# A nanobody against a Hymenobacter histidine phosphatase family protein

The surface we are looking at belongs to a histidine phosphatase family protein from Hymenobacter. The nanobody covered a largely helical patch, with small and hydrophobic side chains flanked by charged ones. All the structures and binding effects here were computed, and would need confirming by experiment.

Here is the target: MRHAEKGTEPANDPPLTPAGEQRALALRAKLKSKPVAAIFTTDTRRTRATVAPLAAALKLTPQVYNPRQLTELATQIKQTYAGKTVVVVGHSNTILETAEALGATRPVPTIGDAEFNYLLEVKVPAQGASTAKATRYGAGQK

And here is the starting nanobody: QVQLQESGGGLVQAGGSLRLSCAASGNISSFLFVGWYRQAPGKEREFVAAIYVDGDTDYADSVKGRFTISRDNAKNTVYLQMNSLKPEDTAVYYCASITRGYWGQGTQVTVSS

The predicted pose of the binder on its target:
């Protein structure tokens, strides 16, 4: 998924808004009972904040990845976390590309700047093609 | 503008107790997620405990059963009760709402063996 709703200041690394905080709690509620083995985040306030409640519930320390090196992230997931479930938080311009780096066809063509409620489920089988499915979580968008 | 200020740190012998307080300059009930984090010298900051607006809590495995987080909205304060302290608990403890980007200045806890 991408990070939750963000503010405007500071422009280069804004924190979450109150709506974004509610979305982070919705993510925790949705995933805290799942067998998540790892959480991956980029190094921004908004991405780290989006997964912070989930990470607390799962007792995991999120791992920082480089959003410009998605092939390397995909390789790490496939090699180290085979047979496991991981959570990846990224950005509107990277999460579809992350699904593609895992070998899936993107389930939607784009993610709009005002759309924060996509959750992409990517299945990476031992053999055969990966698949990706888009779902929604938390509060809707207008 | 909201500020978070920790207090209650100090030097304590192993097996002892301390209660940390986190006072907010604004309305702490407006934060949906408030937590305690700690950083020992030369180590990364780590999660300790969190309390949510609905009263739910999460704890790191290293402190579960020994530490209790609570919130008093009337006093605008979040507490961390730390019992059965170990030398491994020595760190600077930070109160934060990291979903909103607010951090306290930190309070030192030192547990002697």
């Amino acid at each position: 998924m991408r990070h939750a709703e963000k503010g405007t200041e500071p422009a280069n690394d804004p924190p979450l808004t109150p709506a974004g905080e509610q979305r982070a709690l919705a993510l925790r509620a949705k995933l805290k009972s799942k067998p998540v083995a790892a959480i991956f985040t980029t190094d921004t306030r908004r991405t780290r904040a989006t997964v912070a409640p989930l990470a607390a519930a799962l007792k995991l320390t999120p791992q920082v990845y480089n959003p410009r090196q998605l092939t390397e992230l995909a390789t790490q997931i496939k090699q180290t976390y085979a047979g496991k479930t991981v959570v990846v938080v990224g950005h509107s311009n990277t999460i579809l590309e992350t699904a593609e780096a895992l070998g899936a066809t993107r389930p939607v063509p784009t993610i709009g700047d005002a759309e924060f409620n996509y959750l992409l489920e990517v299945k990476v089988p031992a053999q055969g093609a990966s698949t990706a499915k888009a779902t929604r979580y938390g509060a809707g968008q207008k | 503008q909201v500020q978070l200020q920790e207090s209650g740190g100090g030097l304590v012998q192993a097996g002892g107790s301390l209660r940390l307080s986190c006072a907010a300059s604004g309305n702490i009930s407006s934060f949906l997620f408030v937590g305690w984090y700690r950083q020992a010298p030369g180590k990364e900051r780590e999660f300790v405990a969190a309390i949510y607006v609905d009263g739910d809590t999460d704890y790191a495995d290293s402190v579960k059963g020994r530490f209790t987080i609570s919130r008093d909205n009337a006093k605008n304060t979040v507490y961390l009760q730390m019992n059965s302290l170990k030398p491994e608990d020595t760190a600077v403890y930070y109160c934060a709402s990291i979903t909103r980007g607010y951090w306290g200045q930190g309070t030192q806890v030192t547990v002697s063996s």

Numbering runs sequentially along each chain, not by an antibody scheme. At the start, the binder's CDR1 and CDR3 loops gathered around target E21, while CDR2 faced target R28 and K32. Each change was made on the best design so far, which we will call the working design.

## D58Y

D58Y was expected to weaken binding. In CDR2, D58 had formed a salt bridge with target R28 and rested against A56 and A57. With tyrosine, the binder could not be placed reliably, perhaps because the ring was too bulky there. Aspartate stayed.

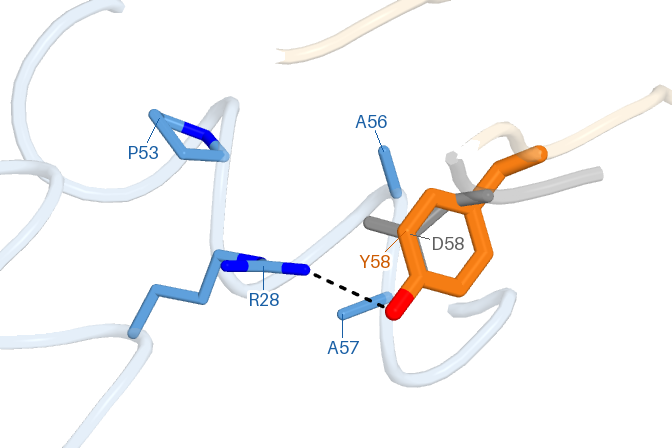
D58Y near target R28, P53, A56 and A57, with the old side chain gray, the new one orange and the target blue. Here and below, any dashes link polar atoms that lie close in one sampled model; the text goes by what most predictions agree on, which may be fewer bonds.

## F31L

The F31L variant was predicted to bind more favorably than the working design. Both side chains at this CDR1 position only grazed target E21. Elsewhere, though, binder F33 reached target A52, and binder R100 gained a hydrogen bond to the target's L16 backbone and contact with T17. The smaller leucine may have let the loops settle closer. We carry it forward.

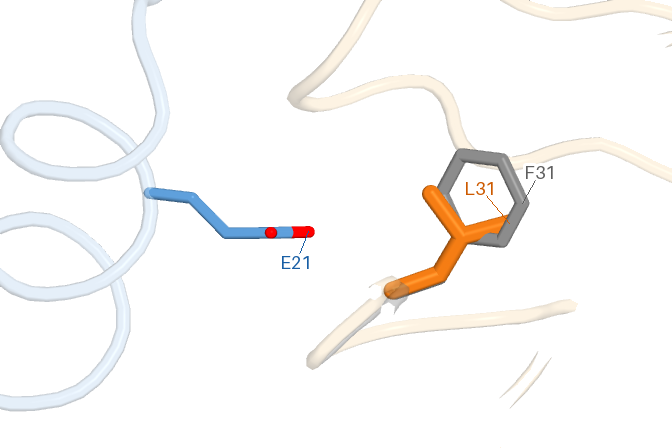
F31L beside target E21.

## F33L/R100T

With F33L/R100T, predicted binding was greatly diminished. F33 had lain against target A52 and P53 and hydrogen-bonded through its backbone to E21, while R100, in CDR3, had stretched along target L16, T17, P18 and E21. No dependable pose remained. Both replacements were smaller and plausibly gave up too much surface, but we cannot divide the blame. Neither was kept.

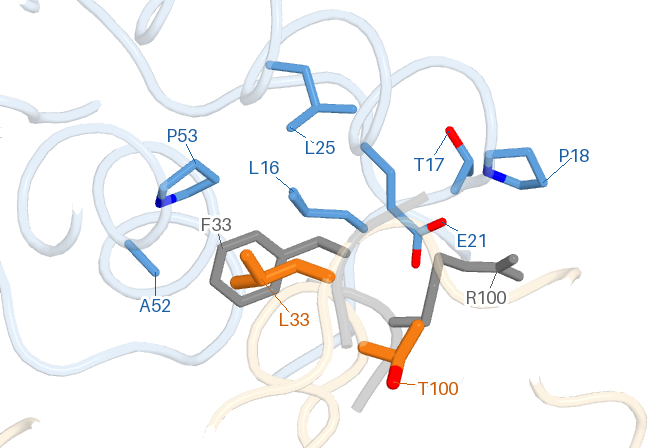
F33L/R100T with target L16, T17, P18, E21, L25, A52 and P53.

## D56E

When D56E was introduced, computed binding was essentially unchanged. Either acid at this CDR2 position formed salt bridges with target R28 and K32, whose flexible side chains could presumably accommodate the extra length. D56 remained.

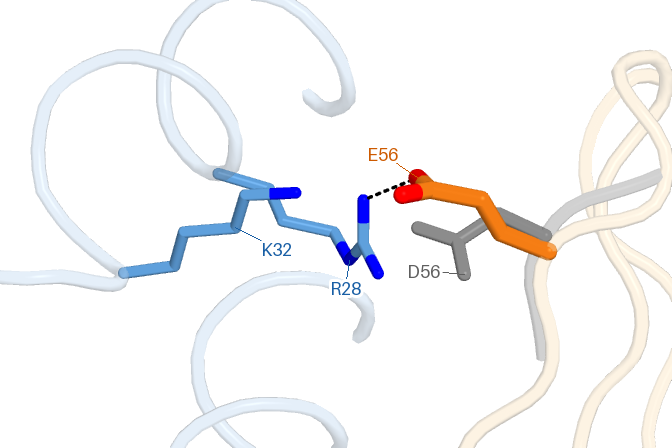
D56E with target R28 and K32.

## V34L

V34L appeared beneficial to predicted binding. Neither side chain at this CDR1 position touched the target steadily, yet binder T99 gained contact with target L16 and A49. The effect was probably indirect, perhaps through packing inside the nanobody that repositioned CDR3. L34 joined the working design.

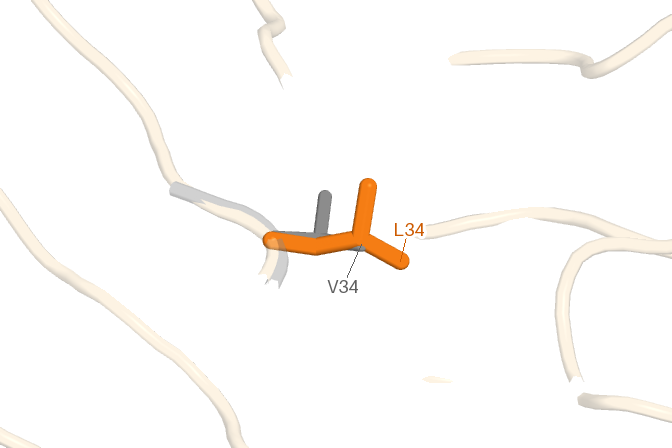
V34L, with no target residue close enough to be drawn.

## D56E with L34 in place

As for D56E in this new background, modelled binding was again about the same. Glutamate preserved the salt bridges to target R28 and K32, and the working design kept aspartate.

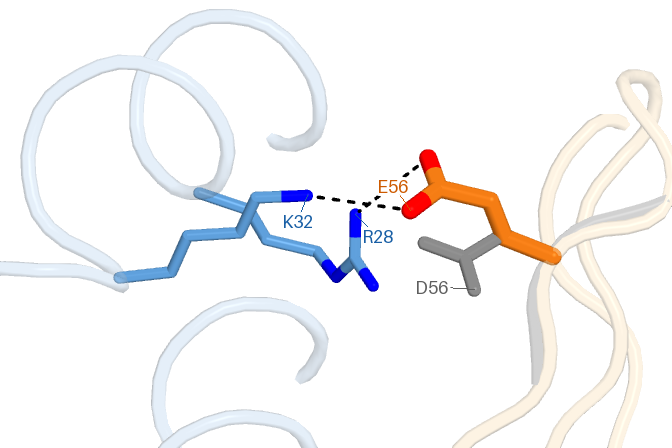
D56E alongside target R28 and K32.

## D58N

D58N was expected to leave binding much as it was. Asparagine replaced the salt bridge to target R28 with a hydrogen bond and still rested on A56 and A57. Nearby, binder D56 lost its pairing with target K32, while binder D61 gained one with target K59. Recall the tyrosine: a compact polar shape seemed to matter more here than charge. D58 stayed.

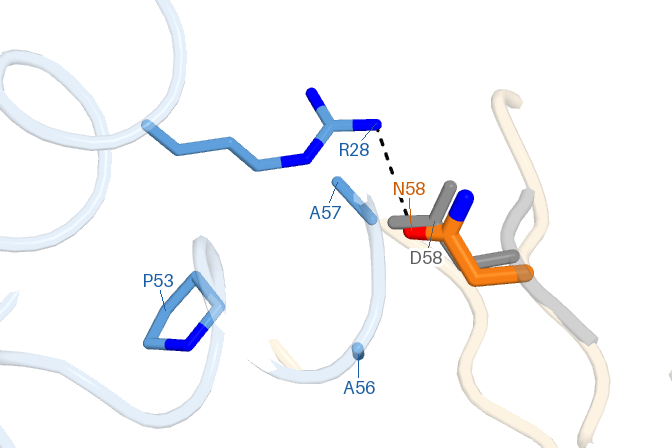
D58N with target R28, P53, A56 and A57.

## Y59E

The Y59E variant was predicted to bind about as favorably as the working design. You might think an acid would help near target K59, but this CDR2 residue made its hydrogen bond to that lysine through its backbone, before and after. Tyrosine was retained.

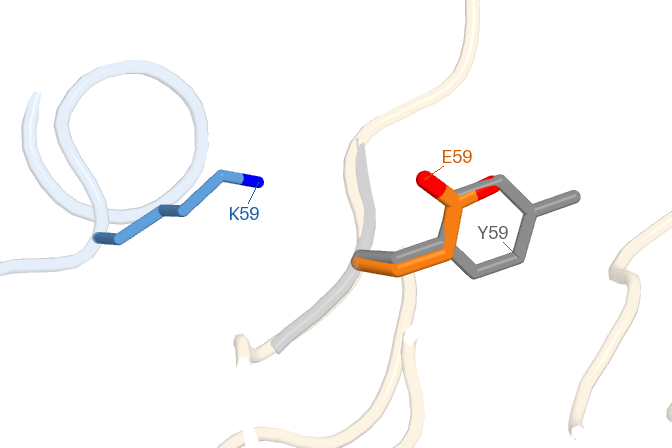
Y59E beside target K59.

## F33Y/Y52V

In the presence of F33Y/Y52V, predicted binding was enhanced. The ring at binder position 33 kept its contact with target P53 and traded A52 for L25, while its backbone still bonded to E21. In CDR2, Y52 had by now been hydrogen-bonding to target R28 and the P53 backbone. Valine gave up those bonds and the contact with P53, but still packed against L25 and R28. Binder D61 also gained a salt bridge to target K59, and binder T99 left target A49.

Perhaps shrinking one side chain made room for the other, though neither was tested alone. Both entered the working design.

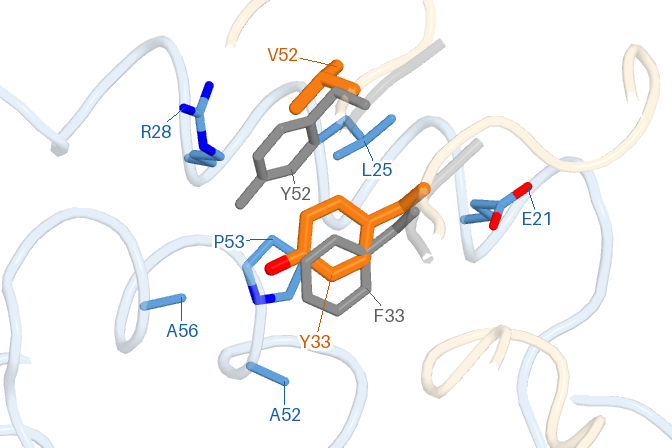
F33Y/Y52V with target E21, L25, R28, A52, P53 and A56.

## Y33I

Introducing Y33I weakened computed binding. Isoleucine still touched target L25 and P53, but the backbone hydrogen bond to E21 disappeared, as did the salt bridge from binder D61 to target K59. A branched side chain may have seated the loop less well than a flat ring. Y33 stayed.

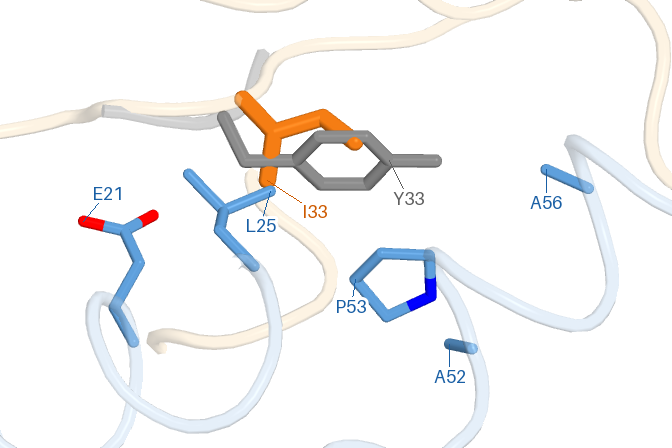
Y33I with target E21, L25, A52, P53 and A56.

## L32A/R100Y

L32A/R100Y appeared detrimental to modelled binding. In CDR1, alanine kept the backbone bond to target E21 but lost leucine's packing on E21, Q22 and L25. Tyrosine covered target T17, P18 and E21 and hydrogen-bonded to E21, but lacked arginine's bond to the L16 backbone. Binder T99 lost its own backbone bond to L16, too. Either change could have been responsible, and both were dropped.

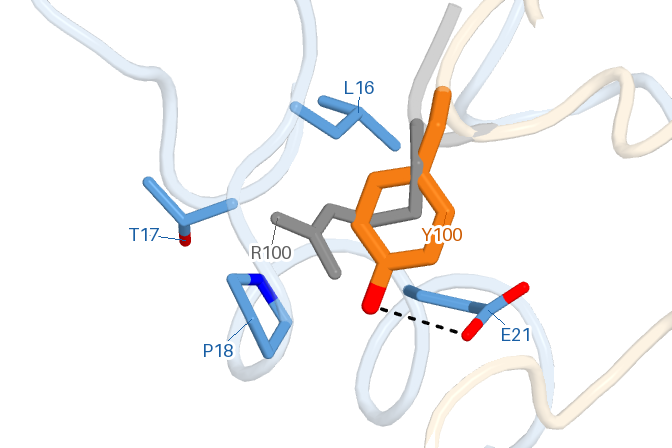
R100Y with target L16, T17, P18 and E21.

## L32R

With L32R, predicted binding was largely unaffected. Arginine lost contact with target L25 but kept the backbone bond to E21 and the packing on E21 and Q22. Its long hydrocarbon stem probably stood in for leucine. L32 remained.

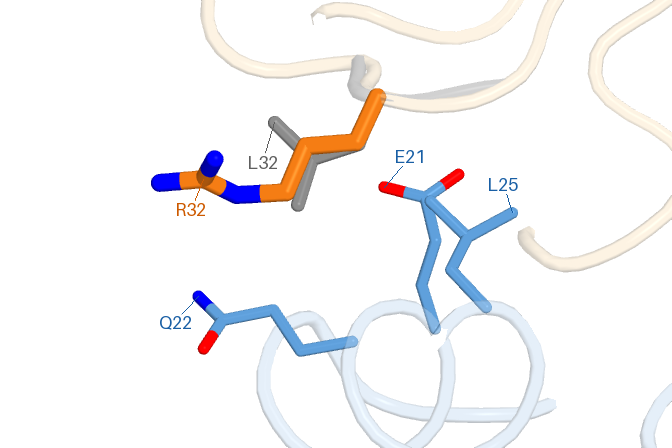
L32R with target E21, Q22 and L25.

## S97A

S97A was expected to make little difference to binding. This CDR3 serine had only brushed target E21, and alanine made no lasting contact. Binder V52 slipped off target R28 and binder T99 lost its backbone bond to target L16, so neither contact seemed essential. Serine stayed.

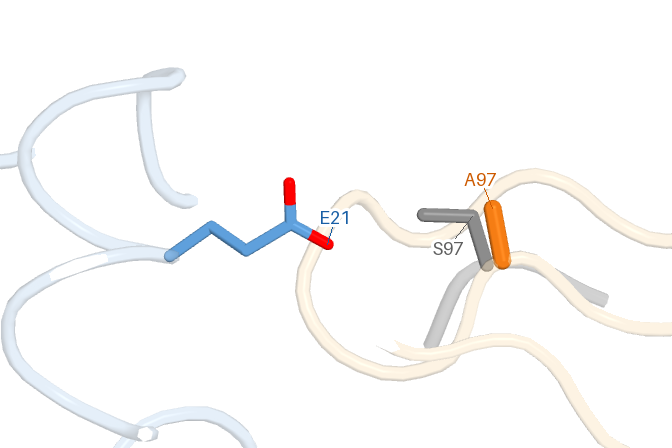
S97A near target E21.

## Y33R

The Y33R variant was predicted to bind far less favorably than the working design. The contacts don't explain this well: arginine kept the backbone bond to target E21 and still touched L25 and P53. Binder V52 left target R28, but that had been tolerated with S97A. Possibly a charge was costly on this hydrophobic patch. Tyrosine was kept.

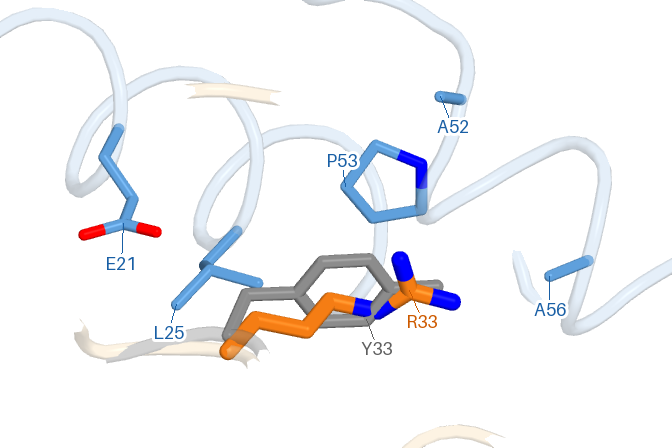
Y33R with target E21, L25, A52, P53 and A56.

## D56N

When D56N was introduced, computed binding stayed roughly level. The salt bridges to target R28 and K32 gave way to a hydrogen bond with K32, suggesting that a polar group was enough here. D56 remained.

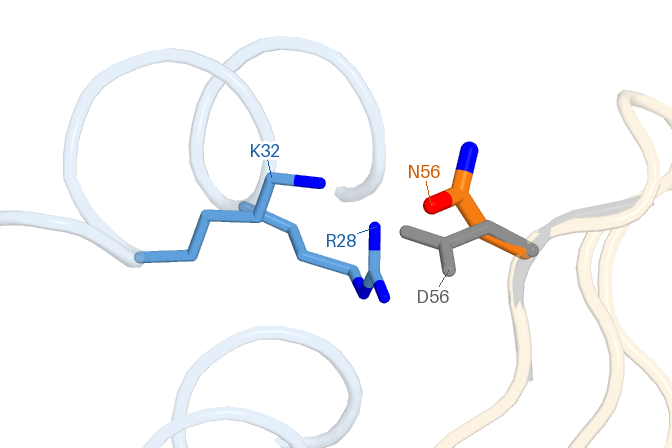
D56N with target R28 and K32.

## F31L/F33Y/V34L/Y52V together

The best design overall carried F31L/F33Y/V34L/Y52V. It was predicted to bind far better than the starting nanobody, with a confidently modelled interface.

Here is its sequence: QVQLQESGGGLVQAGGSLRLSCAASGNISSLLYLGWYRQAPGKEREFVAAIVVDGDTDYADSVKGRFTISRDNAKNTVYLQMNSLKPEDTAVYYCASITRGYWGQGTQVTVSS

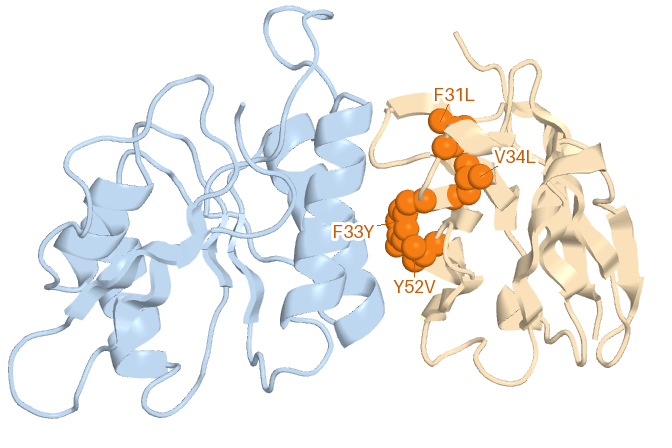
The final complex, with the target pale blue, the binder pale orange and the side chains that differ from the start as orange spheres.

So what did this target want? Above all, the predictions favored an aromatic ring at binder position 33, over target L25 and P53, with tyrosine there accompanied by valine at 52. Binder positions 32, 33, 99 and 100 surrounded target E21. Leucine or arginine served at 32, and arginine at 100 reached the target's L16 backbone, though that position was never changed alone. Leucines were favored at binder 31 and 34, apparently as indirect support.

Facing target R28 and K32, the predictions accepted aspartate, glutamate or asparagine at binder 56, and aspartate or asparagine at 58, with each charge dispensable on its own. They argued against tyrosine at 58, against isoleucine and especially arginine at 33, and against the pairs F33L/R100T and L32A/R100Y.